# Mutating a minibinder against ATP synthase subunit F

The target is ATP synthase subunit F from Bacillota: MKMYLISDNIDTQIGMRLVGIDGCVAHDSETITAEIKKAVNDPELGILIFTEKAAAMVKEYLNHLKITLHTPLIIEIPDRHGSRDIANSINNMVQESIGLKL

The starting design is a 70-residue helical minibinder: SSRYARVAEEARDGSPASLARAVREVARELGLSEEDTEQLVRLFLFLSVEMDGRISERLVEQIFEVVARN

Computed backbone of the complex, before any changes:
Amino acid sequence: MKMYLISDNIDTQIGMRLVGIDGCVAHDSETITAEIKKAVNDPELGILIFTEKAAAMVKEYLNHLKITLHTPLIIEIPDRHGSRDIANSINNMVQESIGLKL
Amino acid sequence: SSRYARVAEEARDGSPASLARAVREVARELGLSEEDTEQLVRLFLFLSVEMDGRISERLVEQIFEVVARN
Repeated sequence: MKMYLISDNIDTQIGMRLVGIDGCVAHDSETITAEIKKAVNDPELGILIFTEKAAAMVKEYLNHLKITLHTPLIIEIPDRHGSRDIANSINNMVQESIGLKL
Repeated sequence: SSRYARVAEEARDGSPASLARAVREVARELGLSEEDTEQLVRLFLFLSVEMDGRISERLVEQIFEVVARN
């Protein structure tokens, strides 16, 4: 099962990629719409994640998709700064949680 | 309460380790693969930080249901 991010900013995209989730950076409604159309036509994509700003650029279209589609699950995350440092911390936390289990 | 409520509670109030453990427990109950389980751990840790621990029980349920449909 695949996950994909559409982000308005590079920091969130890099942070998500560092935790193993693919994505793109898009700055306008036309680019975002093109990415959405590719994503909803992928039967293996289960989760599509947007930054709040990216979602806002296509709000009406996205609301329609949330009502009409069974897949993917659409998640919006608030815009955060410093996501790259957070992603590195998350990878360390995952490694520690595996060690703690042992 | 529900298996998904525990994940939401640990995202809000727990440590990263306790959240990861809660996610793994639900994944085990659902029979998810190790690969999907670890991807979910990473996703929930990322979401916990990005959403300031405010991951609703409904969102937890929706994520697990999508992955379990695999």

The site is largely hydrophobic. The target contributes helical residues such as M16, V19, I90, M93 and V94, strand residues such as M3, I47, L73, I75 and I77, and loop residues including M1, G46 and R80. The binder meets them mainly with helices 3 and 4, with a smaller contribution from helix 2.

All structures and binding effects here are computed, and none has been tested by experiment. Each candidate adds a binder mutation to the running best and is compared with it.

## V67W

Binder V67, in helix 4, rests against target M1. Replacing it with tryptophan is predicted to leave the stability of the complex about the same.

The indole ring reaches target M3 and I47 as well as M1, and binder V66 also meets I47. There appears to be room for a large hydrophobic group, but filling it brings no clear benefit, so valine stays.

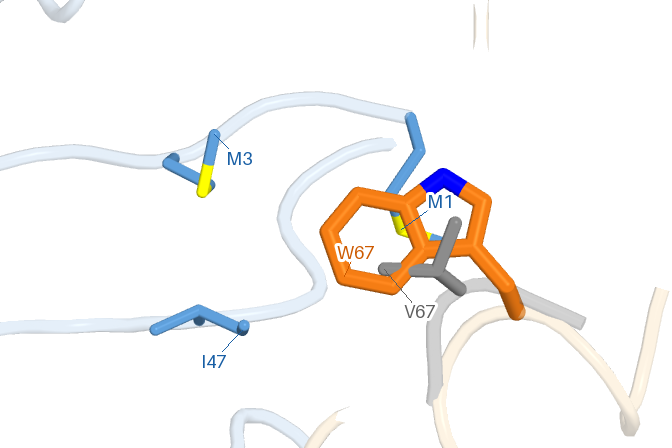
V67W beside target M1, M3 and I47, with the old side chain in gray, the new one in orange and target residues in blue. Each close-up shows one of several predicted models, with close polar atoms joined by dashes; the text counts only contacts that most of the models share.

## Q39I

In helix 3, binder Q39 lies against target M3. An isoleucine here is predicted to destabilize the complex.

I39 still touches M3, while binder M51 gains target P78 and binder F46 loses target V19. A β-branched residue may fit this helical position less well than flexible, polar glutamine, although the contacts do not settle the cause. The mutation is dropped.

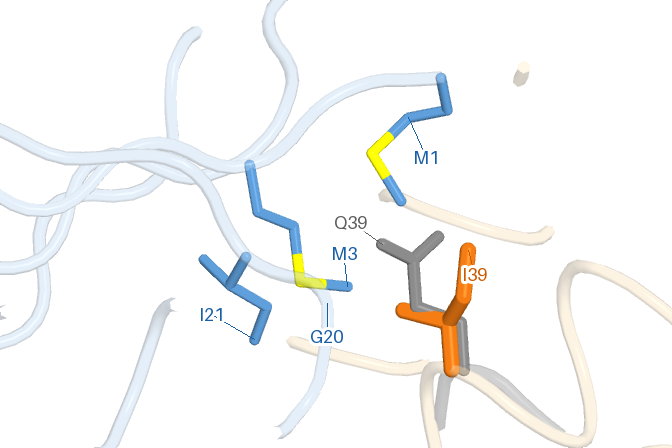
Q39I with target M1, M3, G20 and I21.

## P16I

Binder P16 contacts target M93 from helix 2. With isoleucine in its place, predicted stability is essentially unchanged.

The new side chain meets the same methionine and nothing more. Either nonpolar residue seems able to cover this spot, and proline is retained.

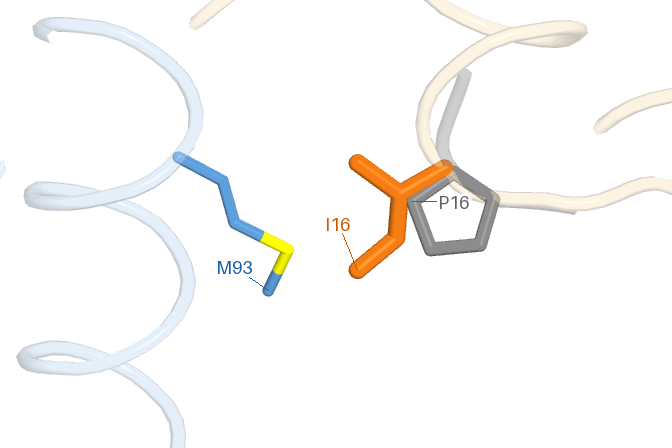
P16I next to target M93.

## L59E

Binder L59, in helix 4, sits on I75 in a target strand. Mutation to glutamate is predicted to destabilize the complex severely.

E59 makes no lasting contact with the target. A carboxylate is costly to remove from water, and an isoleucine offers it no compensating partner, which probably explains why the contact disappears. Leucine stays.

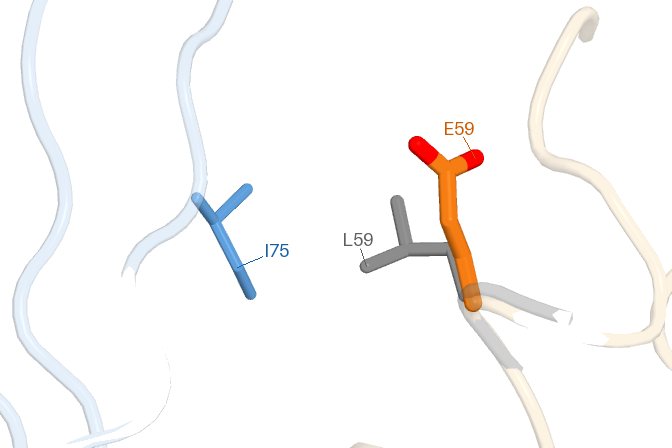
L59E and target I75.

## A20R

Binder A20, in helix 2, only grazes target S97. Lengthening it to arginine has no appreciable predicted effect on the complex.

R20 lies along target S97 and I98. Binder P16 also gains target E96 and S97, and binder L45 gains S97. These additions at the rim may be too exposed to repay the cost of ordering a long side chain, and the starting design remains the running best.

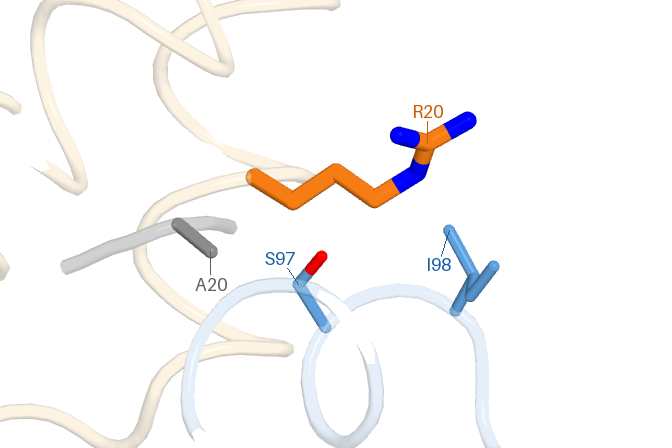
A20R near target S97 and I98.

## V66R

From helix 4, binder V66 touches target G46 and L73. The arginine candidate is predicted to stabilize the complex.

R66 keeps both contacts, extends to target M1 and T71, and donates a hydrogen bond to the backbone of G46. Elsewhere, binder D36 forms a hydrogen bond to the target M1 backbone, and binder M51 settles against target I77 and P78.

Arginine probably suits this boundary between strand and loop because its aliphatic stem can cover nonpolar surface while its tip reaches a backbone carbonyl. V66R becomes the running best.

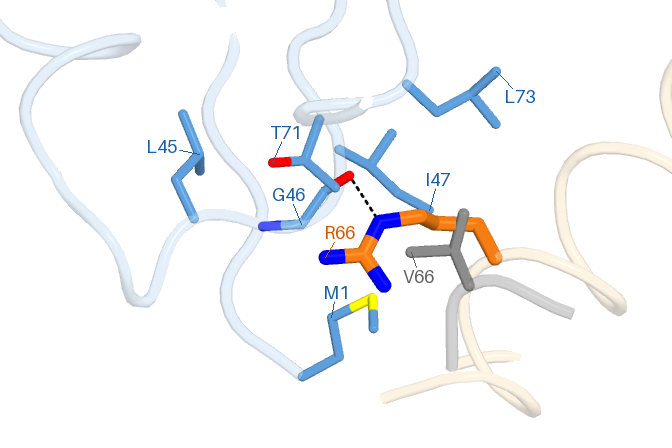
V66R among target M1, L45, G46, I47, T71 and L73.

## R54Y

Binder R54 lies in a loop and has no persistent target contact. Changing it to tyrosine is predicted to make the complex less stable.

Y54 does not engage the target either, so contacts do not explain the result. An effect on the binder's own loop or overall charge is possible. Arginine is kept.

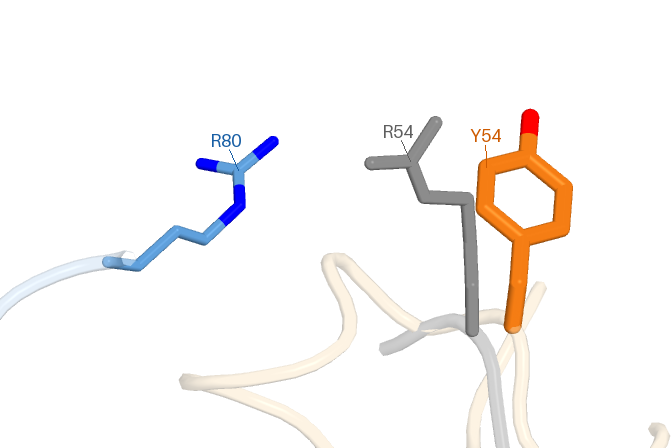
R54Y with target R80.

## E50M

In the running best, E50 of binder helix 3 only brushes target T12, I77, P78, R80, H81 and I86. Methionine at this position is predicted to stabilize the complex.

M50 fits against target I77, R80 and I86, and binder A17 picks up target S97. Although glutamate might seem a natural partner for R80, the two isoleucines make the surroundings substantially nonpolar. A flexible, uncharged side chain can likely nestle there without the penalty of burying a charge. E50M joins V66R in the running best.

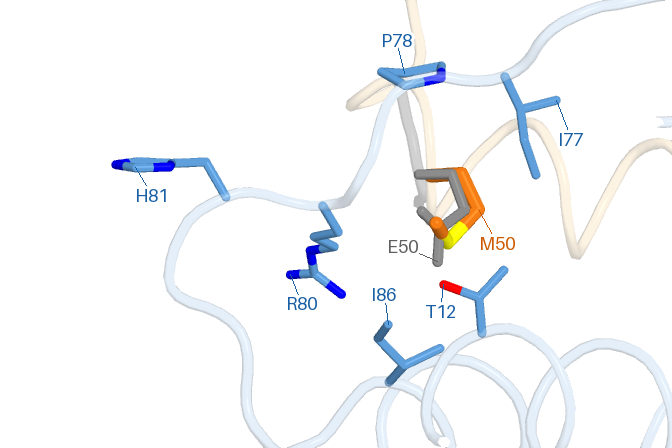
E50M amid target T12, I77, P78, R80, H81 and I86.

## N70W

The binder's last residue, N70, touches target M1. Predicted stability barely moves when it becomes tryptophan.

W70 spreads over target M1, E44, L45, G46 and T71. Binder I63 gains target I75, and binder R66 bonds to the target H70 backbone while leaving T71. However, binder D36 and Q39 lose their hydrogen bonds to the M1 backbone. Gains and losses may cancel, and the mutation is not carried forward.

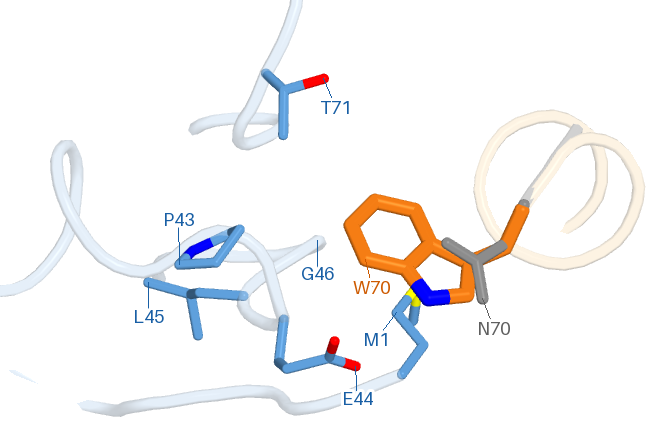
N70W with target M1, P43, E44, L45, G46 and T71.

## A17L

Binder A17, in helix 2, now rests on target S97. A leucine is predicted neither to stabilize nor to destabilize the complex.

L17 reaches only that same serine. A small polar neighbor presumably gives the extra carbons little to bury against, so alanine remains.

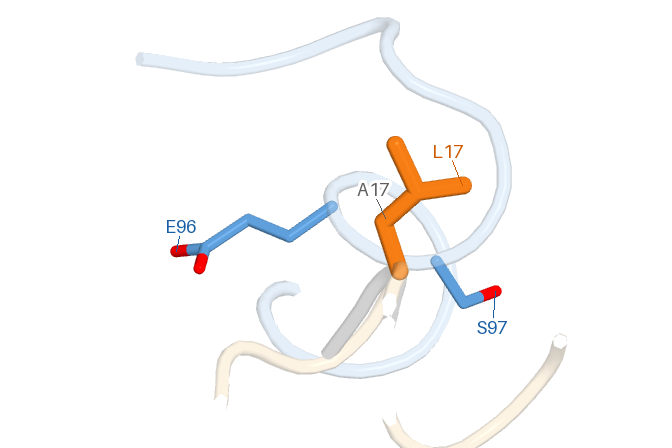
A17L beside target E96 and S97.

## R42Y

Binder R42, in helix 3, lies against target V19 and hydrogen-bonds to its backbone. The tyrosine candidate is predicted to form an about equally stable complex.

Y42 gives up the hydrogen bond but covers both V19 and V94 of the target. This looks like an even exchange of a polar interaction for hydrophobic contact. The running best keeps arginine.

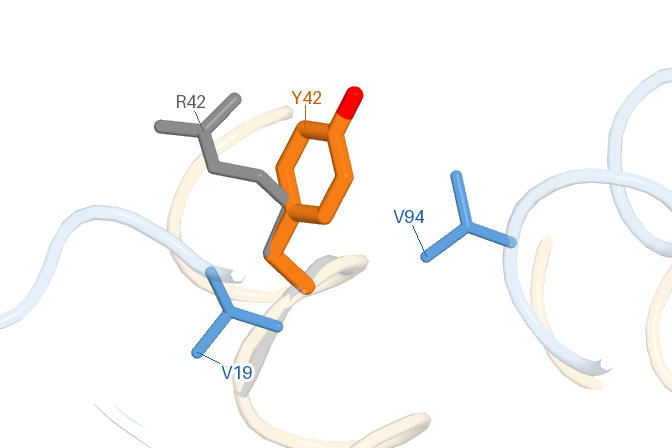
R42Y with target V19 and V94.

## V67K

Binder V67 still contacts target M1, now with R66 as its neighbor in helix 4. Introducing lysine is predicted to destabilize the complex sharply.

K67 keeps the M1 contact, but binder R66 loses target T71 and trades its backbone hydrogen bond at G46 for one at H70. Binder D36 loses its bond to M1, while binder I63 gains target I47 and I75.

Since tryptophan was tolerated earlier, size is an unlikely cause. More plausibly, a positive charge fits poorly near this hydrophobic patch and beside R66. Valine is retained.

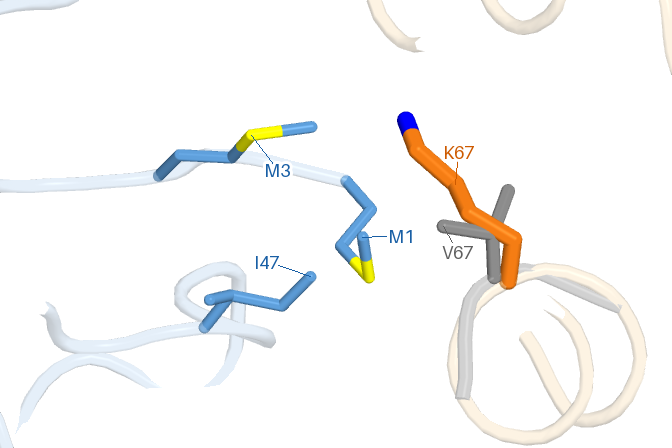
V67K near target M1, M3 and I47.

## L43D

Binder L43, in helix 3, fits against target M3 and I21. A large destabilization of the complex is predicted when aspartate replaces it.

D43 keeps M3 and forms a hydrogen bond to the target M1 backbone, but loses I21, and the binder shifts position. Binder F46 now meets target M3, I21 and I49. Binder D36 and Q39 lose their bonds to M1, and binder A17 leaves target S97. The new hydrogen bond apparently cannot pay for placing a short, charged group on hydrophobic surface. Leucine stays.

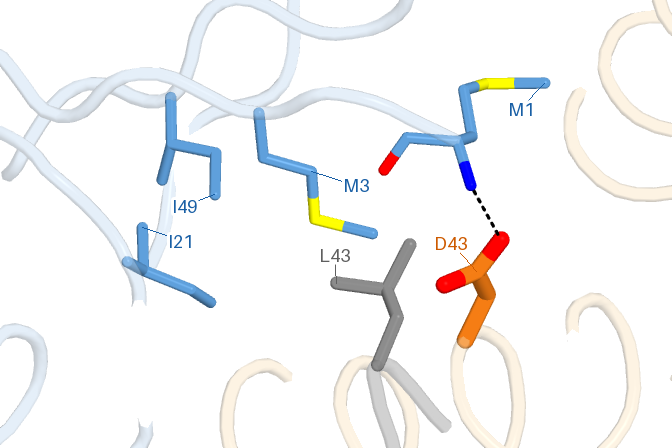
L43D with target M1, M3, I21 and I49.

## S48V

Binder S48, in helix 3, makes only glancing contact with target M93. Valine leaves the complex about as stable as before in the prediction.

V48 engages M93, but neighboring binder V49 loses it, and binder I63 gains target I75. The M93 contact seems merely to pass from one residue to the next. The running best is unchanged.

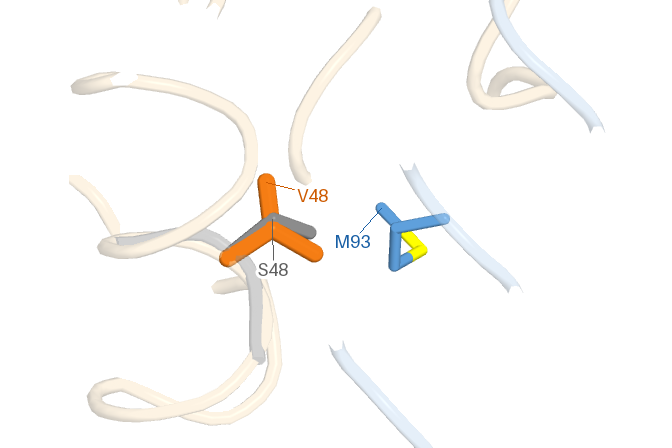
S48V next to target M93.

## F46H

Binder F46 projects from helix 3 onto target G15, M16, V19, I77 and I90. Exchanging it for histidine is predicted to destabilize the complex greatly.

H46 retains only G15 and M16. Binder R42 gains target V94, but binder P16 loses target E96 and S97, and binder A17 also loses S97. The smaller, more polar ring probably cannot bridge the hydrophobic side chains that phenylalanine draws together. The mutation is discarded.

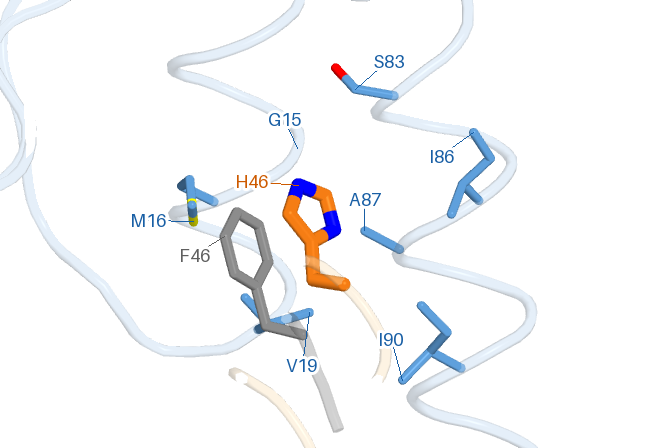
F46H among target G15, M16, V19, S83, I86, A87 and I90.

## D36E

Binder D36, in helix 3, hydrogen-bonds to the backbone of target M1. Extending it to glutamate makes little predicted difference to the complex.

E36 has no stable target contact, while binder I63 gains target I75. The lost bond, at an exposed chain end, may be worth little because water can replace it. Aspartate is kept.

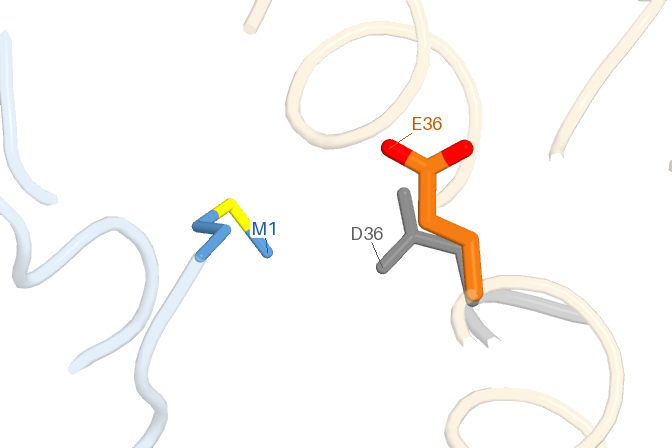
D36E and target M1.

## I63L

In the running best, I63 of binder helix 4 lightly touches target I47, L73 and I75. With its isomer leucine, the complex is predicted to be similarly stable.

L63 settles on I47, binder M50 gains target T12, and binder R66 loses target T71. Both hydrophobic shapes appear acceptable, and isoleucine remains.

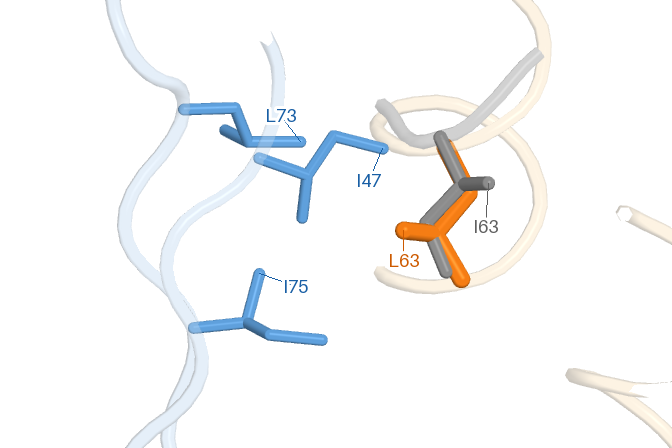
I63L with target I47, L73 and I75.

## The final design

The best design overall carries V66R and E50M: SSRYARVAEEARDGSPASLARAVREVARELGLSEEDTEQLVRLFLFLSVMMDGRISERLVEQIFERVARN

It is predicted to form a much more stable complex than the starting design, and its interface is modeled with confidence.

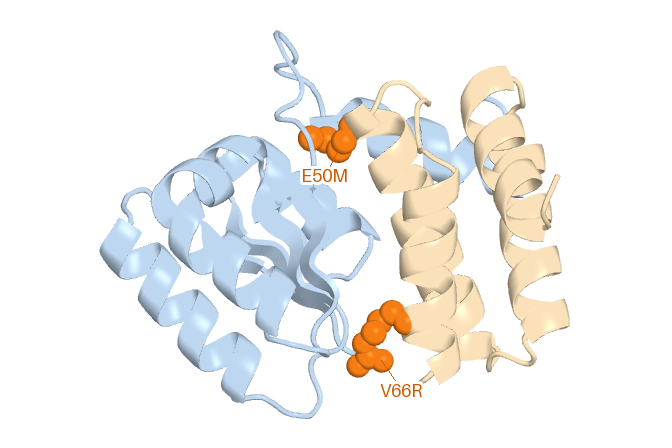
The final complex, with the target in pale blue, the binder in pale orange and the side chains that differ from the start as orange spheres.

## What the target wants from a binder

The predictions favor a hydrophobic center. Binder F46 supplies a large nonpolar ring across target M16, V19, I77 and I90, L43 covers target M3 and I21, and L59 covers target I75. Binder position 50 favors flexible, nonpolar methionine against target I77, R80 and I86, while position 67 accepts a small or large hydrophobic residue beside target M1.

At the edge, the models favor arginine at binder position 66, where it combines packing with a hydrogen bond to the target G46 backbone. They also prefer glutamine to isoleucine at binder position 39 and, for unclear reasons, arginine to tyrosine at 54.

The changes to avoid most are acidic residues at binder positions 43 and 59, lysine at 67 and histidine at 46. Extra bulk at 16, 17, 20, 48 or 70 brings no clear predicted gain, so matching the local chemistry appears to matter more than touching more of the target.